# Interface edits to an antibody Fv against a Bacillaceae FeS cluster biogenesis domain-containing protein

The target was an FeS cluster biogenesis domain-containing protein from Bacillaceae.

Target sequence: MIHITKEAQQKLSSIELQDGVLPRVDTNVTGGCGLTINYLFIFDQARKNDTIYHSYGVSIRVDPFTKRYLEGNPPTIDYSDSNGFQVINNVEFDSC

Starting Fv, with VH and VL each numbered sequentially: VH: QVQLQESGPGLVKPSETLSLTCTVSGFSSPDSLDHWVRQAPGKGLEWLGVISDDGRTLYNTPFTSRLTISVDTSKNQFSLKLSSVTAADTAVYYCARDDDYGLEHWGQGTLVTVSS VL: EIVLTQSPDFQSVTPKEKVTITCRASQSIRDFLHWYQQKPDQSPKLLIKHASELQSGIPSRFSGSGSGTDFTLTINSLEAEDAATYYCQQSLRFLYTFGQGTKLEIK

Structure prediction before any mutation:
């Protein structure tokens, strides 16, 4: 389940998206000594084999890679005027 | 229904690159991810990494500098390259497909021996 | 990294007996735990998904239980064909990890 704060819900209802663009929960993989995996909230076109989650009146895309994280590690999407959309309570999944 | 088959050289010299291809036939879930797993003689299973058909990858930590997994969707193939091999890389290499969190489908495995 | 520890490493059992193999995770993996059977010179075969979901074509004498950190694979009436090595594997998150294996032999 993808959680969305009231602030994020309000902002999502107020924006106009280009044709074919939907919100997406994506994963960012970064590495040095250990591997770091965290969620991103972005807006883009469909990718191959997306799953669409319907939450709080919003349709959100998730690719097969990210879906493997979602059920065990549900993200929360927030919004503020100073920072825009953010994923709060992100979790790093790897270490040295 | 889904079948996986590993192919590639069974013998690789130390310091060279191990290169394997997995050919996939049949239909599975659109959520499927493809994996490489290896098993050294007499040892347990070791997960190497995963690829999605759009090319996203994730590698097990010890292999991040040496391992490349790639996909060719036009040929229904994904591949493994492991550089700078040593005798410790001698193993049976399996490709496997993950339809829904488990590794539901496995290739037969191919032994790769690293020897001069 | 999520470490899976199986017990026992090895067990010699009499046909028709009940066999129990355990898998313990270093942190909670909820029910994202899967069991595989590997017979000599064969590929692993998925037996049970999500701790307790018996896969199609697997005999009903196999069952799984557990949640969180402690999991059990049970063979209720062992048959000779069940001589194999059994692995647990977690998929809560990448990096996927396997237990070290439990080898069953027939007395």
């Amino acid at each position: 389940m993808i959680h969305i704060t009231k602030e994020a819900q309000q902002k999502l209802s107020s924006i106009e998206l280009q044709d074919g663009v939907l919100p997406r929960v994506d994963t960012n993989v970064t590495g040095g000594c250990g591997l770091t995996i965290n969620y991103l909230f972005i807006f883009d076109q469909a990718r191959k084999n997306d799953t669409i989650y319907h939450s709080y009146g919003v349709s959100i895309r998730v690719d097969p890679f990210t879906k493997r994280y979602l059920e065990g590690n549900p993200p929360t999407i927030d919004y503020s005027d100073s920072n825009g959309f953010q994923v709060i309570n992100n979790v790093e999944f790897d270490s040295c | 229904q889904v079948q996986l088959q590993e192919s590639g050289p069974g013998l690789v010299k130390p310091s060279e690159t191990l290169s394997l291809t997995c050919t996939v036939s049949g239909f599975s879930s659109p959520d499927s991810l493809d994996h490489w797993v290896r098993q050294a003689p007499g040892k347990g299973l070791e997960w190497l990494g995963v690829i999605s058909d759009d090319g996203r990858t994730l590698y097990n930590t010890p292999f991040t500098s040496r391992l490349t997994i790639s996909v060719d969707t036009s040929k229904n193939q994904f591949s493994l390259k492991l550089s700078s091999v040593t005798a410790a890389d001698t193993a049976v290499y399996y490709c496997a497909r993950d339809d829904d969190y488990g590794l539901e489908h496995w290739g037969q495995g191919t032994l790769v021996t690293v020897s001069s | 990294e999520i470490v899976l520890t199986q017990s026992p490493d090895f067990q010699s059992v009499t046909p028709k007996e009940k066999v129990t193999i355990t898998c313990r995770a270093s942190q909670s993996i909820r029910d994202f735990l899967h069991w595989y059977q590997q017979k000599p010179d064969q590929s692993p075969k998925l037996l049970i998904k999500h701790a307790s979901e018996l896969q199609s074509g697997i005999p009903s004498r196999f069952s799984g239980s557990g949640s969180g950190t402690d999991f059990t694979l049970t063979i209720n009436s062992l048959e000779a064909e069940d001589a194999a090595t059994y692995y647990c594997q977690q998929s809560l998150r990448f990096l996927y990890t396997f237990g070290q294996g439990t080898k069953l032999e027939i007395k």

All structures and effects on binding described here were a prediction model's estimates, and none was measured.

## Tryptophan in place of VL Phe32

VL Phe32, in CDR-L1, only grazed target Glu71 and Gly72. When tryptophan was introduced here in the starting design, predicted binding held steady. The larger ring rested against target Glu71, and VH Thr61 gained contact with target Cys33, apparently to little effect. The starting design remained the running best.

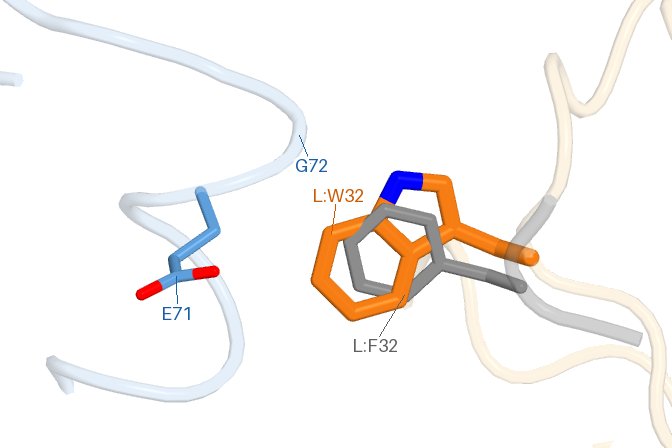
Tryptophan (orange) in place of VL Phe32 (gray), with target Glu71 and Gly72 (blue). Throughout, dashed lines are the polar contacts of just the one model drawn; the description keeps to bonds found in a majority of the models.

## Alanine in place of VH Leu58

VH Leu58, in CDR-H2, lay against target Leu35 and Phe65. As a result of the edit to alanine, predicted affinity rose sharply, and this variant became the running best.

Alanine itself only brushed target Tyr69. VH Ser52 gained contact with target Phe65, while VH Asp53 lost its hydrogen bond to target Asn49 and VL Arg93 its contact with target Tyr69. Leucine may have crowded the interface, so that trimming it let the loop settle more favorably.

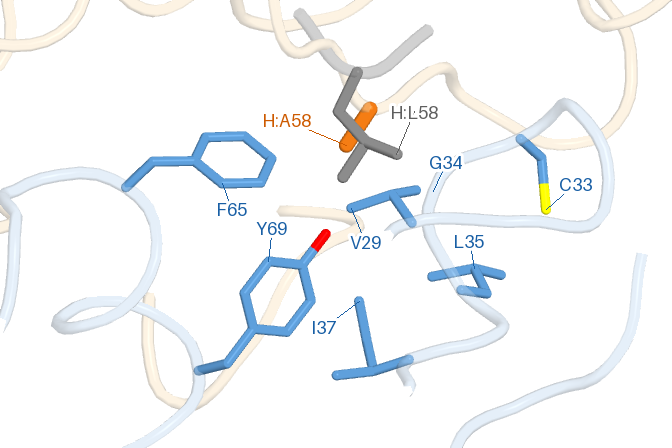
Alanine in place of VH Leu58, with target Gly34, Leu35, Phe65 and Tyr69.

## Glutamate in place of VH Ser52

VH Ser52, in CDR-H2, now touched target Phe65. The glutamate variant was classed as strongly affinity-reducing in the prediction and was dropped. Glutamate kept that contact but brought a negative charge close to target Asp63, making repulsion a likely cause.

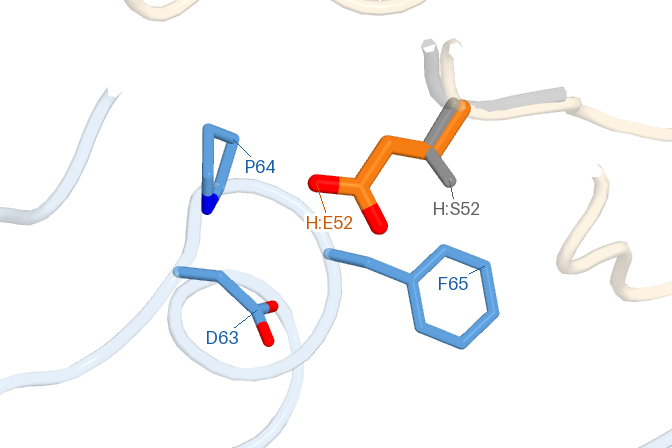
Glutamate in place of VH Ser52, with target Asp63, Pro64 and Phe65.

## Tyrosine in place of VH Asp31

VH Asp31, in CDR-H1, formed salt bridges with target Lys67 and Arg68, and its backbone hydrogen-bonded to the latter. When tyrosine was introduced into the running best, modelled binding declined steeply, so aspartate stayed. Tyrosine preserved the backbone bond and met target Asn49, but a neutral ring could not form the salt bridges, whose loss probably drove the decline.

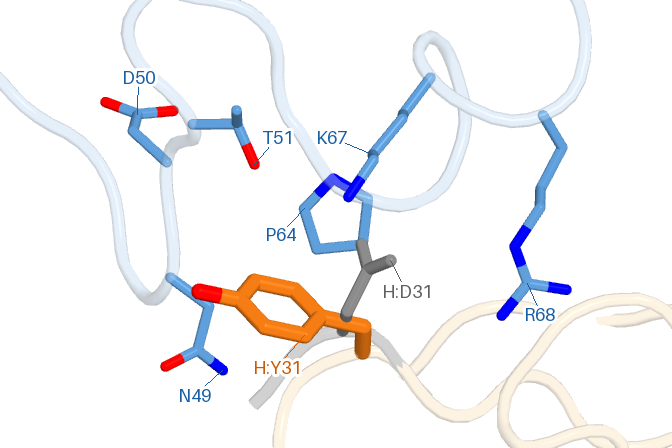
Tyrosine in place of VH Asp31, with target Asn49, Lys67 and Arg68.

## Glutamate in place of VH Tyr101

VH Tyr101, in CDR-H3, lay against target Arg68 and Glu71 and hydrogen-bonded to target Glu71 and the Lys67 backbone. As a result of the edit to glutamate, much predicted affinity was lost, and the variant was discarded. The tyrosine's contacts vanished, and both the new carboxylate and VH Asp100 sat near target Glu71. Repulsion probably compounded the loss of the ring.

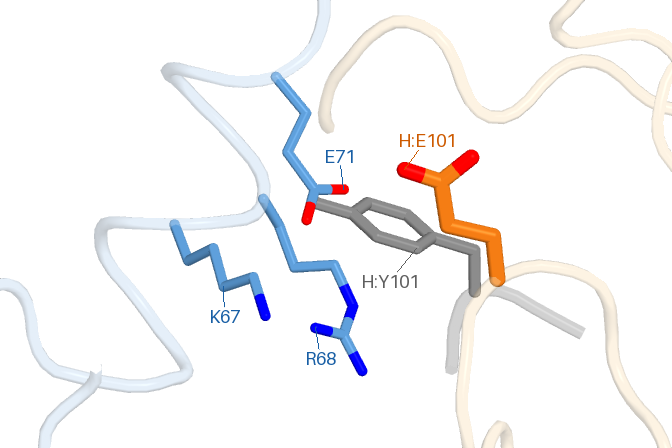
Glutamate in place of VH Tyr101, with target Lys67, Arg68 and Glu71.

## Asparagine in place of VH Arg56

VH Arg56, in CDR-H2, formed salt bridges with target Asp26 and Asp63. It also hydrogen-bonded to the target's Thr27 backbone, touched its Phe65 and lay near its like-charged Arg47. The asparagine variant was predicted to be affinity-reducing and was not kept. Of these interactions, only the Phe65 contact survived. A new salt bridge between VL Arg30 and target Glu71 apparently failed to compensate.

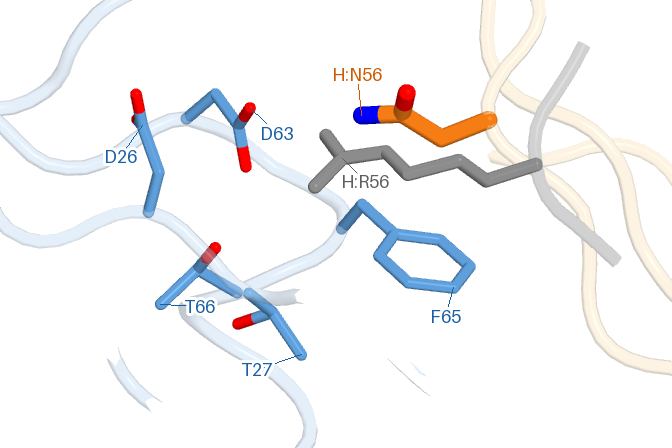
Asparagine in place of VH Arg56, with target Asp26, Thr27, Asp63 and Phe65.

## Glutamine in place of VH Asp98

VH Asp98, in CDR-H3, held target Arg68 through a salt bridge and a backbone hydrogen bond. When glutamine was introduced, computed binding fell markedly, and the running best stood. Glutamine scarcely reached that arginine, and VL Phe94 also lost contact with it. The aspartate's charge may therefore have helped position target Arg68 for other binder residues.

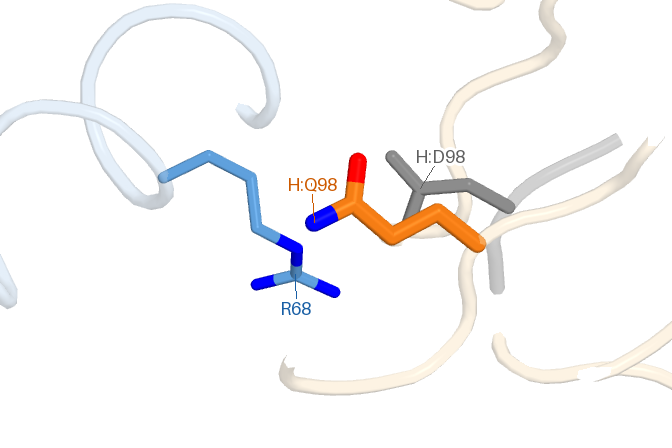
Glutamine in place of VH Asp98, with target Arg68.

## Tyrosine in place of VH Ala58

VH Ala58 made only glancing contact with target Tyr69. As a result of the edit to tyrosine, expected affinity dropped greatly, so alanine was retained. Tyrosine reached target Ile37 and hydrogen-bonded to target Asp94, gains that did not explain the drop. Together with the leucine result, this suggested that bulk was costly here even when it added contacts.

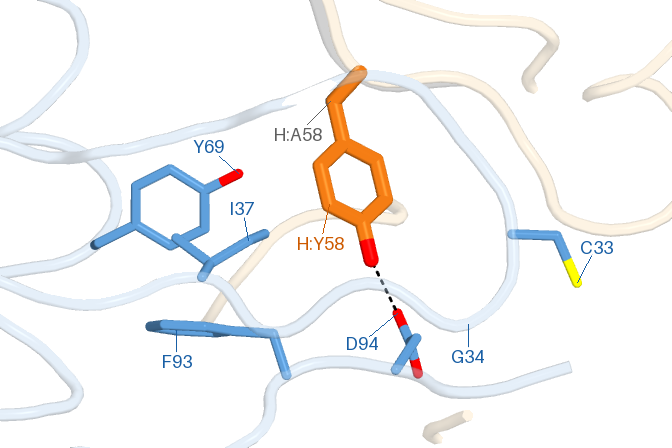
Tyrosine in place of VH Ala58, with target Ile37, Tyr69 and Asp94.

## Isoleucine in place of VH Thr57

VH Thr57, in CDR-H2, skimmed target Gly34 and Phe65. The prediction classed the isoleucine variant as affinity-reducing, and it was set aside. Isoleucine made only marginal contact with target Phe65, which now met VH Ala58 instead of VH Ser52. The loop may have shifted, but the contacts gave no clear cause.

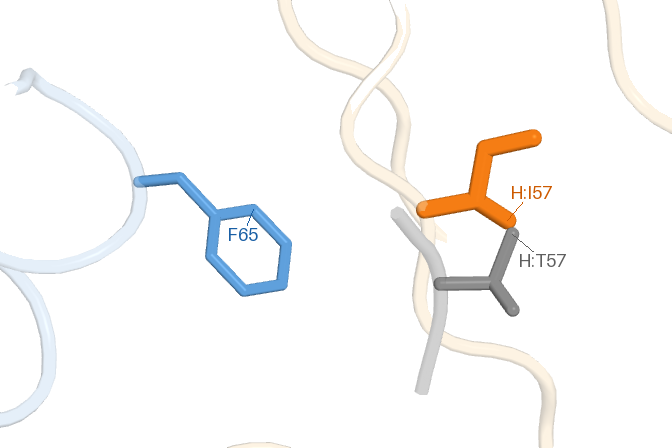
Isoleucine in place of VH Thr57, with target Phe65.

## Tryptophan in place of VH Leu33

VH Leu33, in CDR-H1, nestled against target Pro64, Phe65 and Arg68. When tryptophan was introduced into the running best, predicted binding declined severely, and leucine was kept. The variant could not be placed reliably on the target, so its contacts were unknown. The indole ring was possibly too large for this space.

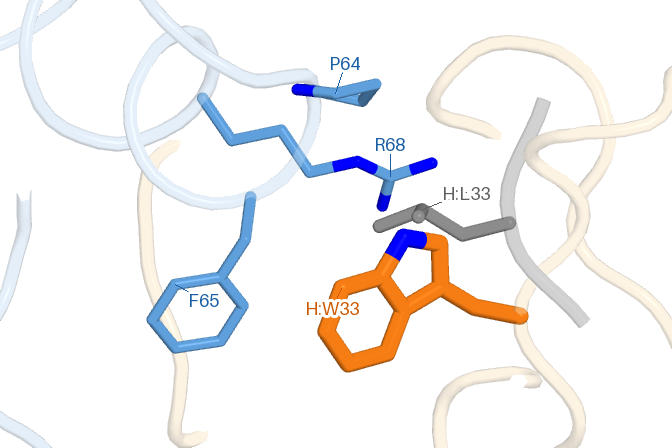
Tryptophan in place of VH Leu33, with target Pro64, Phe65 and Arg68.

## Histidine in place of VL Phe94

VL Phe94, in CDR-L3, leaned on target Arg68 and Tyr69. As a result of the edit to histidine, modelled affinity fell steeply, and the variant was dropped. Histidine touched target Ile37, Tyr69 and Phe93 but no longer Arg68. VH Leu33 also lost target Pro64, and VH Tyr101 its bond to target Lys67. The smaller, more polar ring seemed to support this patch less well.

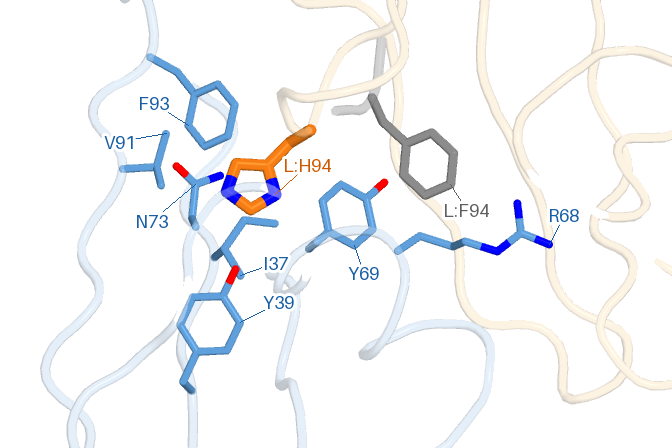
Histidine in place of VL Phe94, with target Ile37, Arg68, Tyr69 and Phe93.

## Isoleucine in place of VL Leu95

VL Leu95, in CDR-L3, lay just within reach of target Leu35. The isoleucine variant was computed to be affinity-neutral and was not carried forward. Isoleucine made fuller contact with that leucine, but these similarly sized hydrophobic side chains appeared interchangeable here.

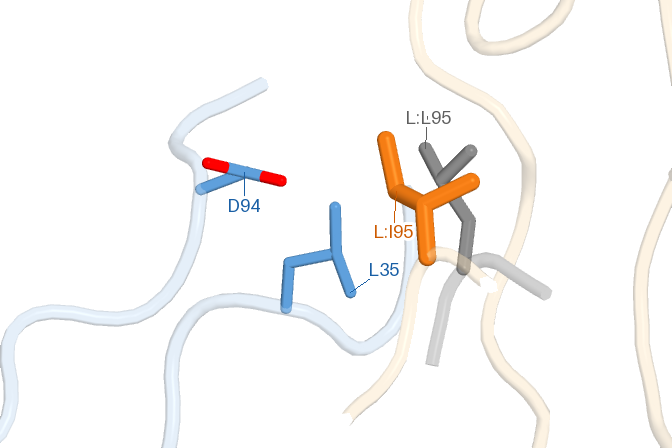
Isoleucine in place of VL Leu95, with target Leu35 and Asp94.

## Phenylalanine in place of VH Tyr101

VH Tyr101 still rested on target Arg68 and Glu71, with hydrogen bonds to target Glu71 and the Lys67 backbone. When phenylalanine was introduced, predicted binding improved. This variant, which also carried VH Ala58, became the running best.

The hydrogen bonds were gone, but the ring lay against target Lys67, Arg68 and Glu71. VH Ala58 gained contact with target Gly34, and VL Leu95 with target Leu35. Given the glutamate result, the ring probably mattered more than the hydroxyl, whose bonds may not have repaid the cost of removing it from water.

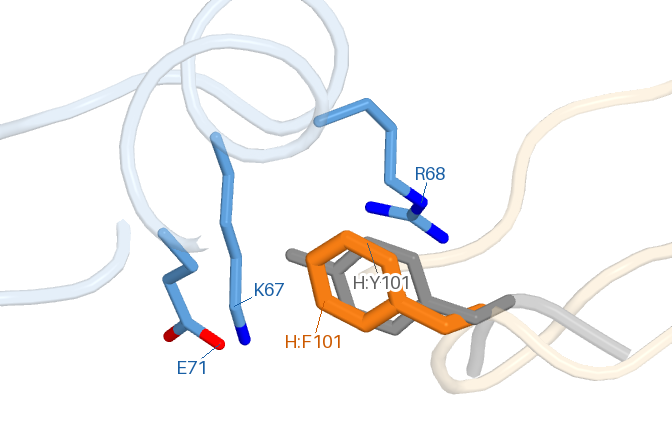
Phenylalanine in place of VH Tyr101, with target Lys67, Arg68 and Glu71.

## Lysine in place of VH Arg56

In the new running best, VH Arg56 paired with target Asp26 and Asp63, hydrogen-bonded to target Thr27 and touched target Phe65. As a result of the edit to lysine, predicted affinity decreased, so arginine stayed.

Lysine kept the salt bridges and the Phe65 contact, and likewise lay near target Arg47, but lost the Thr27 bond. VH Ala58 lost target Gly34, and a backbone hydrogen bond between VH Tyr59 and target Cys33 disappeared. Since asparagine also fell short, arginine's reach and hydrogen bonding likely mattered alongside its charge.

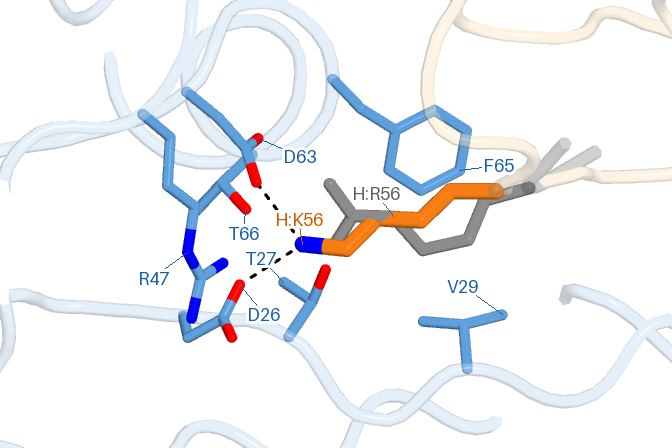
Lysine in place of VH Arg56, with target Asp26, Thr27, Arg47 and Asp63.

## Tyrosine in place of VL Phe32

VL Phe32 by now sat against target Glu71 and Gly72. The tyrosine variant was classed as affinity-neutral in the prediction, leaving the running best unchanged. Tyrosine kept only the contact with target Gly72, against which VL Arg30 also settled. As with tryptophan, the position appeared to tolerate a different aromatic ring.

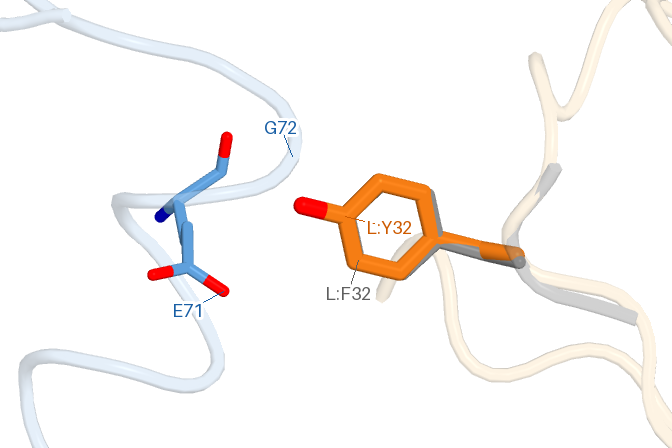
Tyrosine in place of VL Phe32, with target Glu71 and Gly72.

## Alanine in place of VH Leu58 with phenylalanine in place of VH Tyr101

The best design overall carried these two edits. It was predicted to bind far better than the starting Fv, and its interface was modelled with confidence.

Final Fv: VH: QVQLQESGPGLVKPSETLSLTCTVSGFSSPDSLDHWVRQAPGKGLEWLGVISDDGRTAYNTPFTSRLTISVDTSKNQFSLKLSSVTAADTAVYYCARDDDFGLEHWGQGTLVTVSS VL: EIVLTQSPDFQSVTPKEKVTITCRASQSIRDFLHWYQQKPDQSPKLLIKHASELQSGIPSRFSGSGSGTDFTLTINSLEAEDAATYYCQQSLRFLYTFGQGTKLEIK

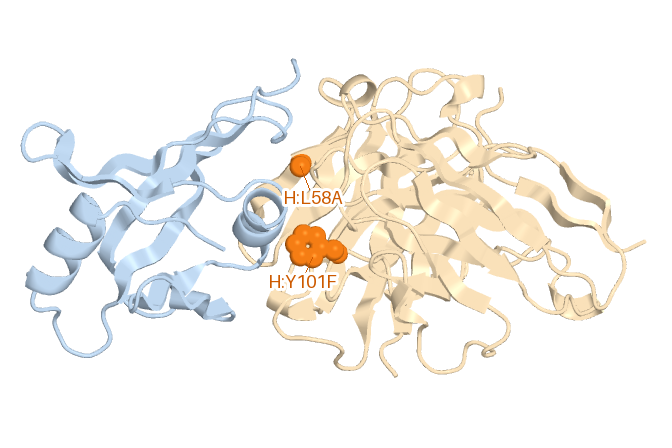
The final complex, with the target pale blue, the binder pale orange, and VH Ala58 and VH Phe101 as orange spheres.

## What the predictions favored

Much of the modelled interface centered on the target helix around Phe65 and Arg68. The predictions favored aspartates at VH 31 and VH 98 to pair with target Arg68, the former also reaching target Lys67. Around these charges they favored hydrophobic side chains: leucine at VH 33, and phenylalanine at VH 101 and VL 94.

In CDR-H2, they favored arginine at VH 56, facing target Asp26, Thr27 and Asp63, with small residues nearby: serine at VH 52, threonine at VH 57 and alanine at VH 58. VL 32 accepted each aromatic residue tried, and VL 95 either leucine or isoleucine.

The predictions argued against adding acidic groups near target Asp63 or Glu71, removing the salt bridges to target Arg68, putting a more polar ring at VL 94, and enlarging VH 33 or VH 58. On this surface, matching charge and size appeared to count for more than adding contacts.